Client: The target is a cyclophilin-like domain-containing protein from Bacilli, and the site is a patch of strands and loops. My binder is a nanobody.

Target: MSKILLTVNGETFRATLESNHAVEAFLNRLPIVIKMNEMNGNEKYYDFSEGFPTESERVDRVKSGELMLFGSNTLVLFYKNFSTAYTYTRLGALDNLSNLAKVLGRKDVSVKIEQE

Starting binder: EVQLVESGGGVVQPGGSLRLSCAASGFEISFSPMYWYRQAAGIERELIAAILYYGQTTYVDSVKGRFTISRDNSENTMYLQMNSLRAEDTGLYYCARGNEGGQNITFDASGIVSWGQGTLVTVSS

Backbone model:
């Protein structure tokens, strides 16, 4: 289980990743600094220019702190719990959610992602 | 109740521009894929543009570079900017709401759960 660090607005969150081909490809892109777009008060997302291997599945419910891939190239970090009809490839989840929603805020946000 | 109300249609000279609006109520447009369809006389309704959940846009070849789909989630409104209009663009333009979770663009409308009434666009000299 690979570990990564997400740094946002001066706060660092550790995440534990799944073992799949999408995660392997994602790790090979690190370290990165990306500007993630706000969506619906629920999630931040970022479109990569190059796609990833995918294993899209119905997830039905998402939880705050989950990290997923939408389609082949959109990284999504959820910061609310809710039900969804969309399909995703699971990448992992944050280990600790302390103040995640407050730290992320309701606007686009810069996120540094690196392997621990 | 869900409603989709189109506006902005009218009569325009070839080469002109129009901006169509689709005001939505009863649901949040930011949660569904949204589409513009058009129907010329004697022809099946055809998909012309889509905007998907995360804002990805797709166009049929005949409108690429001339039409731009967009949305304003805070106003719950979708738009179609139509530039360089041609006589072949004449038709009734429909706003359409897709199933939440829809990711594909197809010519069949099986994934459409709500339709507007349409707004007429006439391109003539």
């Amino acid at each position: 289980m690979s570990k990564i660090l997400l740094t946002v607005n001066g706060e660092t969150f550790r995440a534990t990743l799944e073992s799949n081909h999408a995660v392997e490809a994602f790790l090979n892109r690190l370290p990165i600094v990306i500007k993630m777009n706000e969506m619906n008060g629920n999630e931040k997302y970022y479109d990569f220019s190059e796609g990833f291997p995918t294993e899209s599945e119905r997830v039905d419910r998402v939880k705050s702190g989950e990290l997923m891939l939408f389609g082949s190239n959109t990284l999504v970090l959820f910061y609310k719990n809710f039900s969804t009809a969309y399909t995703y490839t699971r990448l992992g989840a944050l280990d600790n959610l302390s103040n995640l929603a407050k730290v992320l805020g309701r606007k686009d946000v810069s996120v540094k992602i690196e392997q621990e | 109740e869900v409603q989709l109300v189109e506006s902005g249609g009218g009569v325009v000279q070839p080469g002109g521009s129009l901006r169509l609006s689709c005001a939505a109520s009863g649901f949040e447009i930011s949660f569904s894929p949204m589409y513009w369809y058009r129907q010329a006389a004697g022809i099946e309704r055809e998909l012309i543009a889509a905007i998907l959940y995360y804002g990805q846009t797709t166009y049929v070849d005949s409108v690429k570079g001339r039409f731009t789909i967009s949305r304003d989630n805070s106003e719950n409104t979708m738009y179609l900017q139509m530039n360089s209009l041609r006589a072949e663009d004449t038709g009734l333009y429909y706003c359409a709401r897709g199933n939440e979770g829809g990711q594909n663009i197809t010519f069949d409308a099986s994934g459409i759960v709500s339709w507007g009434q349409g707004t007429l666009v006439t391109v003539s000299s």

How do they meet?

Consultant: With each chain numbered sequentially, binder Tyr53, Tyr54 and Gln56 in CDR2 face strands bearing target Met39, Glu43, Tyr45, Phe70, Thr74 and Val76. CDR1 and CDR3 reach target loop residues Asn40, Tyr86 and Thr87. Every structure, gain and loss we discuss is a computational estimate, not a measurement.

Client: Do S32D in CDR1 and Y53R in CDR2 make this a better binder?

Consultant: No, a worse one, by prediction. Binder Tyr53 lies against target Met39, Glu43 and Tyr86 and hydrogen-bonds to Asn40 and Glu43, while binder Ser32 grazes Tyr86. The new design cannot be placed reliably, perhaps for want of that ring. The start remains the running best.

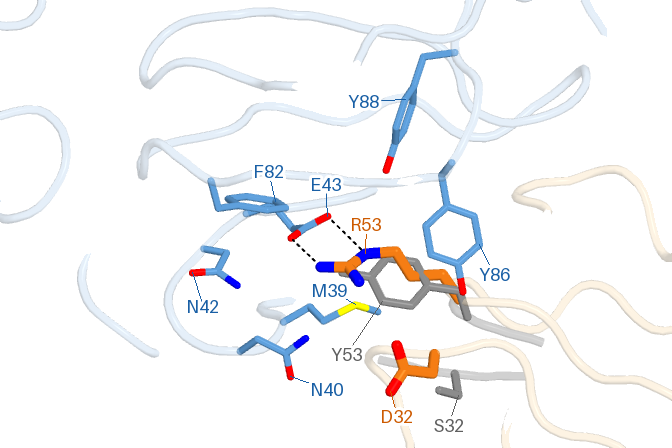
Y53R and S32D near target Met39, Glu43 and Tyr86, with old side chains gray, new ones orange and target residues blue. Here and below, any dashes link polar atoms that lie close in one sampled model; only those that persist from model to model count as bonds in the text.

Client: What does Y53R, with F107L and D108R in CDR3, do to the strength of the complex?

Consultant: It is predicted to weaken it. Neither CDR3 position has a steady target contact beforehand, and the new arrangement is uncertain. Y53R is common to both setbacks, which suggests arginine is a poor substitute despite the acidic target Glu43 nearby.

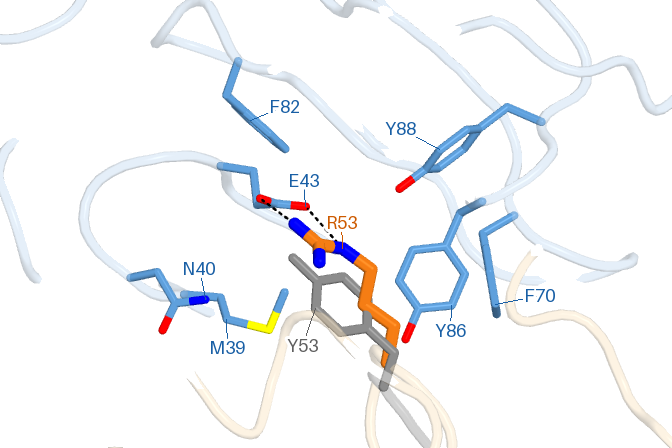
Y53R beside target Met39, Glu43 and Tyr86.

Client: Do Y53A and the CDR3 replacement G102D reduce affinity?

Consultant: Yes, predicted affinity falls sharply, and no dependable pose emerges. Binder Gly102 only brushes target Tyr86, whereas alanine strips binder Tyr53 of its ring and hydroxyl, probably the larger loss.

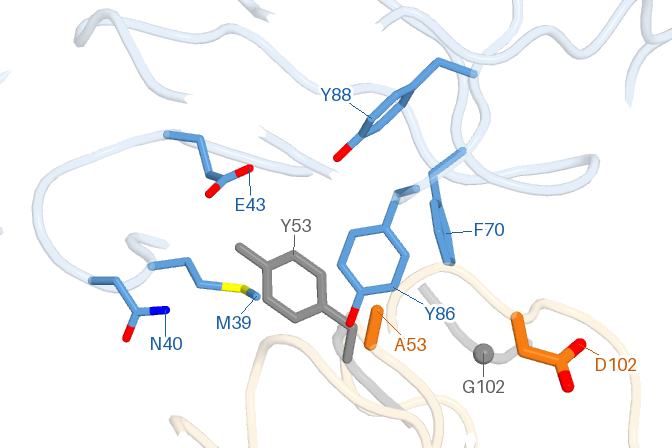
Y53A and G102D with target Met39, Glu43 and Tyr86.

Client: Give a verdict on G55N in CDR2 with G102D: tighter, looser or the same binding?

Consultant: Tighter, as modelled, and both carry into the running best. Binder Asn55 gains a light touch on target Tyr45, and binder Asp102 skims target Tyr86 as the glycine did. Binder Gln103 now also rests against Tyr86. Replacing flexible glycines may steady the loops, but I cannot credit either replacement alone.

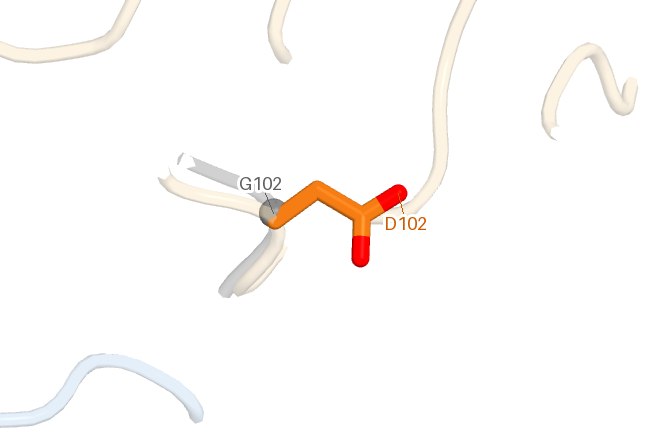
G102D, with no target residue close enough to draw.

Client: Do Y54A in CDR2 and Q103V in CDR3 improve the binder?

Consultant: No, it is predicted to be far worse, with no trustworthy placement. Binder Tyr54 nestles among target Met39, Glu43, Tyr45, Phe70, Thr74, Val76 and Tyr88, hydrogen-bonding to Glu43 and Tyr88. Binder Gln103 hydrogen-bonds to target Thr87. Alanine cannot fill that largely hydrophobic pocket, and neither new side chain can form hydrogen bonds.

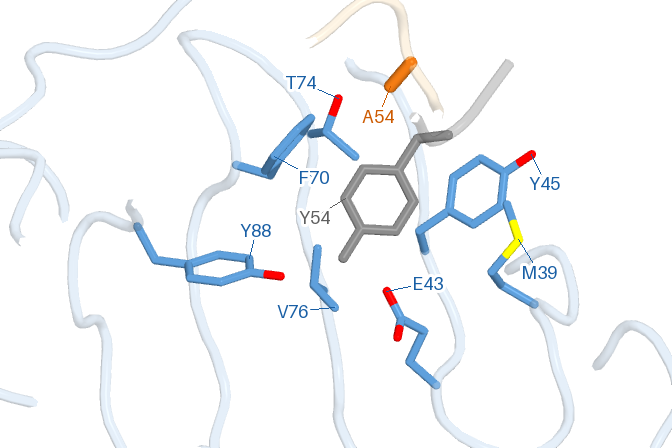
Y54A among target Glu43, Tyr45, Phe70 and Tyr88.

Client: How do L52R and Q56K in CDR2, plus S110P in CDR3, affect the complex's strength?

Consultant: They strengthen it in the prediction, and all join the running best. Binder Gln56 was only grazing target Asp47, Phe70 and Thr74. The positively charged Lys56 forms a salt bridge with Asp47 and a hydrogen bond to Thr74. That is the likeliest explanation, though unproven, since binder positions 52 and 110 have no steady target contact before or after.

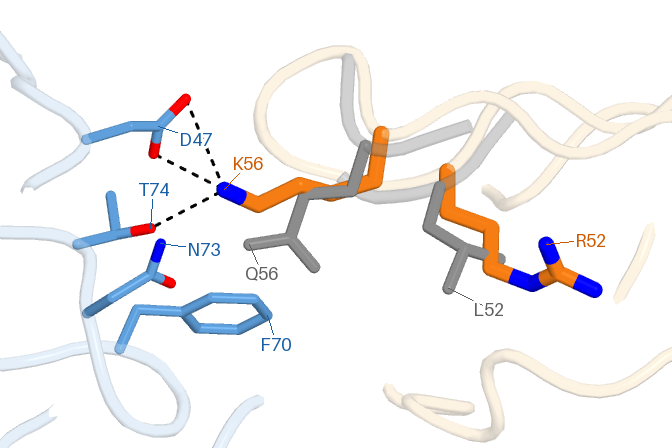
Q56K and L52R with target Asp47, Phe70 and Thr74.

Client: Do Y53K and T58S, both in CDR2, lower affinity?

Consultant: Yes, they lower the computed affinity. Binder Lys53 keeps the tyrosine's current packing against target Met39, Phe70 and Tyr86, and trades its hydrogen bond to Glu43 for a salt bridge. Binder position 58 makes no steady contact either way. Apparently a charge pair does not compensate for a rigid aromatic ring.

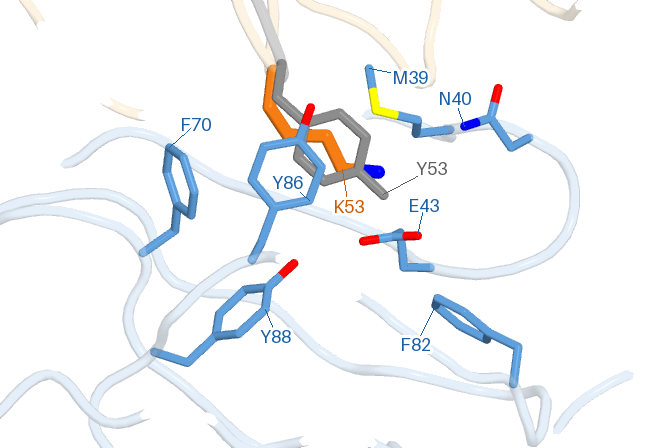
Y53K beside target Met39, Glu43, Phe70 and Tyr86.

Client: Tighter, looser or the same with F31S in CDR1, Y53E and N55M?

Consultant: Much looser, by prediction. Binder Glu53 puts a negative charge beside target Glu43, which probably repels it. Binder Ser31 keeps the backbone hydrogen bond to target Tyr86 but loses the phenylalanine's packing against Asn40, while binder position 55 still just grazes target Tyr45. Binder Ser30, Glu100 and Gly101 lose contacts too.

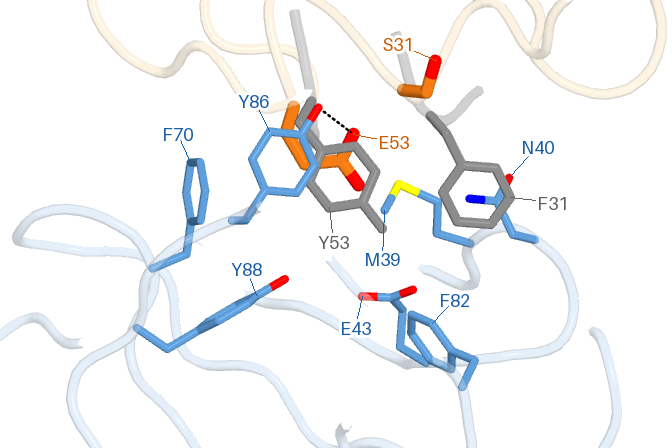
Y53E and F31S near target Asn40, Glu43 and Tyr86.

Client: Do I29L in CDR1 and I105P in CDR3 make a better binder?

Consultant: Yes, they are predicted to, and both enter the running best. Neither position holds a steady target contact before or after, and binder Gly101 loses a backbone hydrogen bond to target Tyr86, so the contacts do not explain the gain.

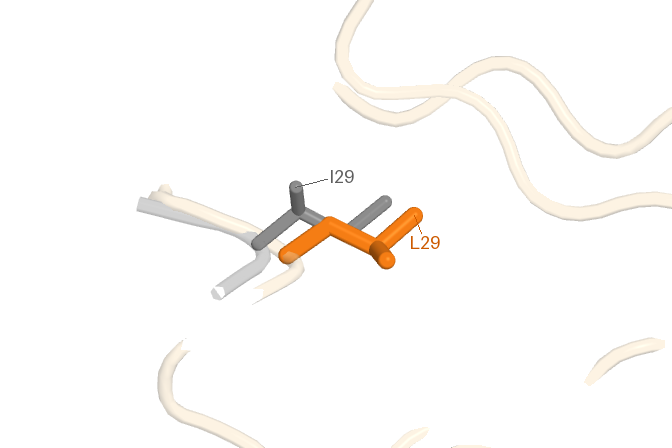
I29L, with no target residue near enough to show.

Client: What do Y54W and K56N do to the strength of the complex?

Consultant: They weaken it greatly in the model, leaving the pose unresolved. Tryptophan may be too bulky for the pocket around binder Tyr54, and it lacks the hydroxyl. Neutral asparagine cannot keep the salt bridge to target Asp47. Either could be responsible.

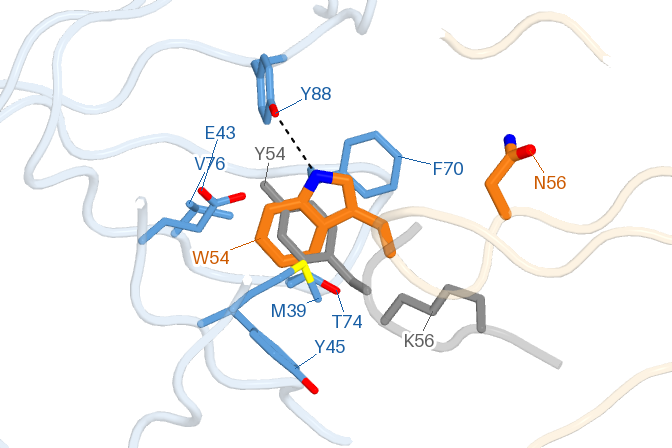
Y54W and K56N with target Glu43, Tyr45, Thr74 and Tyr88.

Client: Do S32M and Q103L reduce affinity for the target?

Consultant: Yes, expected affinity drops steeply. Binder Leu103 sits against target Phe70, Tyr86 and Thr87 but lacks glutamine's hydrogen bonds to the Thr87 backbone and side chain. Binder position 32 still brushes target Tyr86, and binder Tyr53 loses its packing against target Phe70. Position 103 seems to need a polar tip.

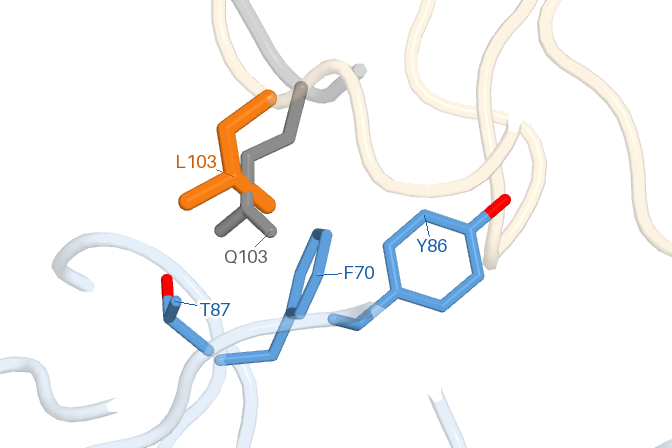
Q103L beside target Phe70, Tyr86 and Thr87.

Client: Your verdict on F31L with Y54M?

Consultant: Far looser predicted binding, without a reliable pose. Binder Phe31 had leaned on target Asn40, and binder Tyr54 had filled its pocket. Both replacements are hydrophobic, so that property alone appears insufficient in at least one of these places.

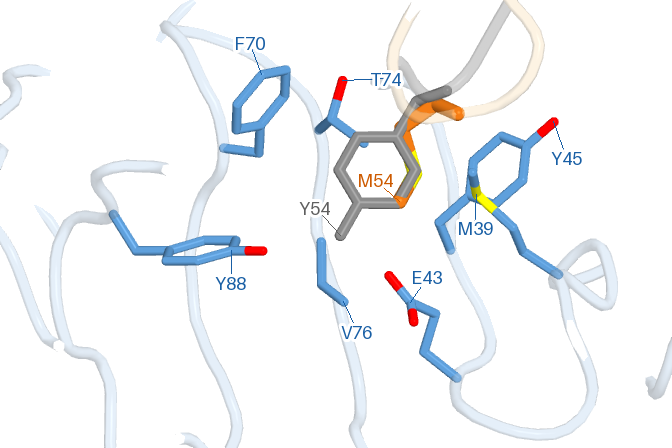
Y54M among target Met39, Glu43, Phe70 and Tyr88.

Client: Is the binder better with E100V and G101V in CDR3?

Consultant: No, it is modelled as worse. Both original residues lightly touch target Ala85 and Tyr86. Binder Val100 now packs against them, but Val101 loses touch, and binder Tyr53 comes off target Phe70. Branched side chains may distort this loop.

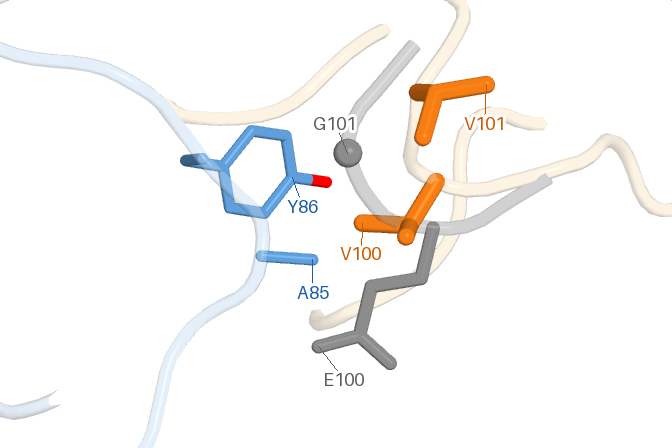
E100V and G101V beside target Ala85 and Tyr86.

Client: What happens to the complex's strength with Y54L, N55P and G101P?

Consultant: It is predicted to fall greatly, and the binder finds no convincing position. Leucine cannot reproduce the tyrosine's hydrogen bonds to target Glu43 and Tyr88. Binder Asn55 and Gly101 had only glancing contacts, but prolines there could reshape both loops.

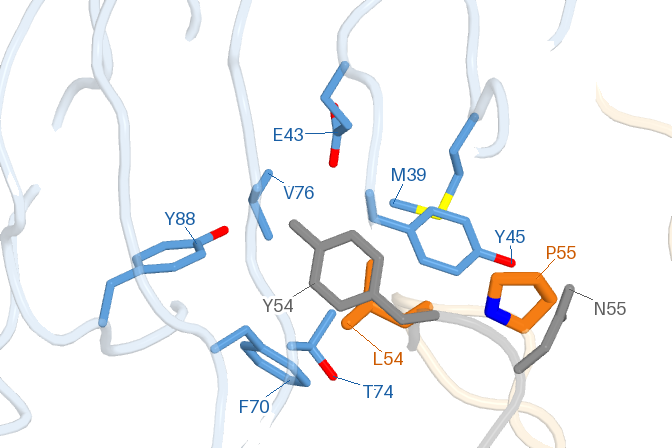
Y54L and N55P near target Glu43, Tyr45 and Tyr88.

Client: Do S32N and Y53P cost affinity?

Consultant: Yes, a great deal, as computed. Binder Asn32 turns a light touch on target Tyr86 into a backbone hydrogen bond, and binder Phe31 gains packing against target Phe82. Binder Pro53 still meets target Phe70 and Tyr86, but loses Met39 and the hydrogen bond to Glu43, which seemingly matter more.

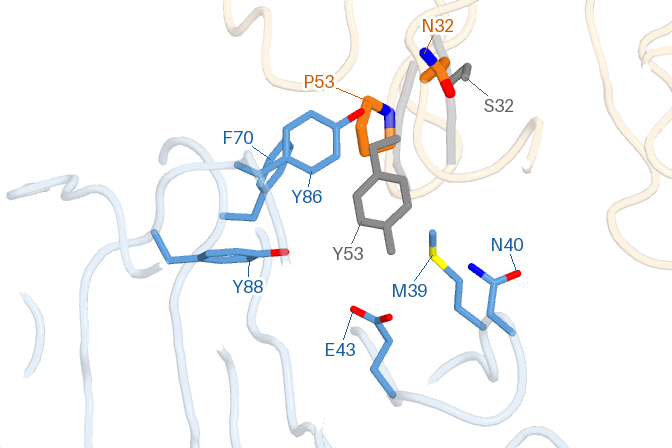
Y53P and S32N with target Met39, Glu43 and Tyr86.

Client: Tighter, looser or unchanged with R52F, D102G and D108S?

Consultant: Much looser, in the prediction. Binder positions 52 and 108 still lack steady target contacts, and position 102 still skims target Tyr86. The contacts offer no explanation, though altered charge or loop flexibility might.

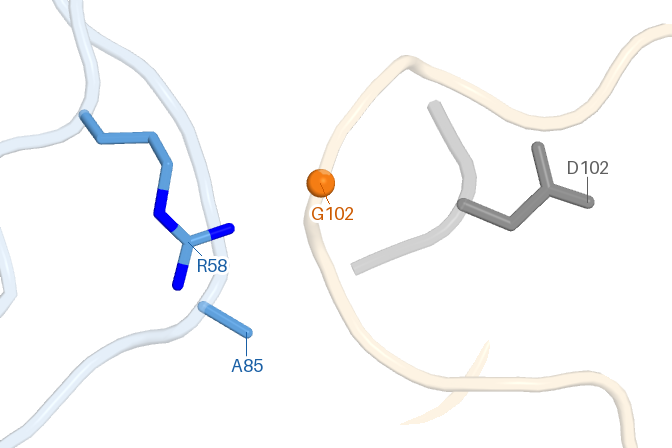
D102G near target Arg58 and Ala85, with the old binder laid onto the new pose.

Client: Do S30M in CDR1, Y54G and G101A give a better binder?

Consultant: No, a far worse one is predicted, with no settled pose. Glycine removes the whole pocket-filling side chain at binder position 54, my main suspect. Binder Ser30 had also hydrogen-bonded to target Asn40, while binder Gly101 made only faint contact.

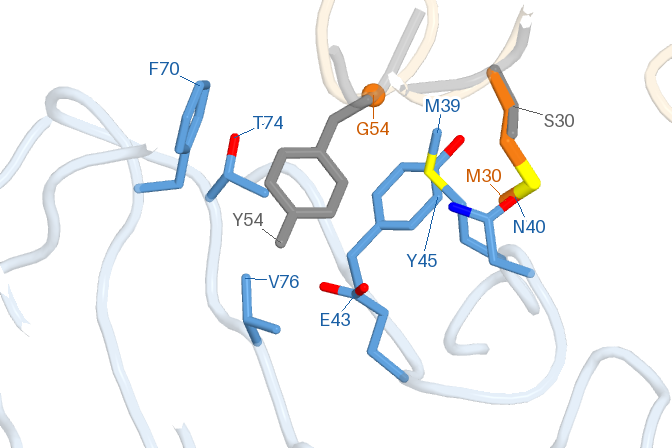
Y54G and S30M near target Asn40, Glu43 and Tyr45, with the variant laid onto the earlier design's pose.

Client: What do S32V and Q103K do to the complex?

Consultant: They are expected to weaken it greatly. Binder Lys103 touches target Thr87 without glutamine's hydrogen bonds and approaches target Arg58, where like charges probably repel. Binder Val32 loses serine's faint contact with target Tyr86, and binder Tyr53 slips off target Phe70.

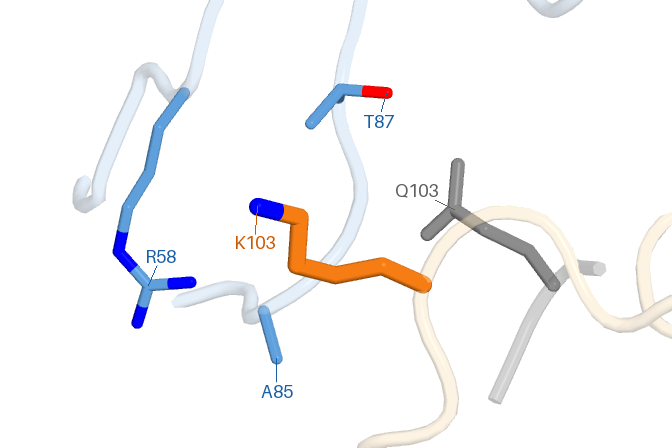
Q103K near target Arg58, Ala85 and Thr87, with the old binder laid onto the new pose.

Client: Which design is best overall?

Consultant: The one carrying I29L, L52R, G55N, Q56K, G102D, I105P and S110P. It is predicted to be far better than the start, with moderate confidence in its interface.

Final binder: EVQLVESGGGVVQPGGSLRLSCAASGFELSFSPMYWYRQAAGIERELIAAIRYYNKTTYVDSVKGRFTISRDNSENTMYLQMNSLRAEDTGLYYCARGNEGDQNPTFDAPGIVSWGQGTLVTVSS

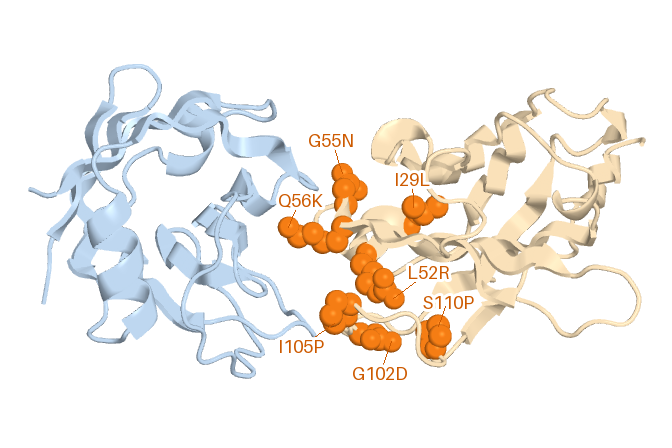
The whole final complex, with the target pale blue, the binder pale orange and side chains that differ from the start as orange spheres.

Client: So what does this target want from a binder?

Consultant: The predictions favor tyrosines at binder positions 53 and 54, combining aromatic packing around target Met39 and Phe70 with hydrogen bonds to Glu43. They also favor binder Lys56 opposite target Asp47, a neutral, polar binder Gln103 for target Thr87, and binder Ser30 and Phe31 against target Asn40.

They disfavor replacing either tyrosine, placing negative charge near target Glu43 or positive charge near target Arg58, and trading the hydrogen bonds at binder position 103 for hydrophobic packing. Because every design combines replacements, each preference remains an inference.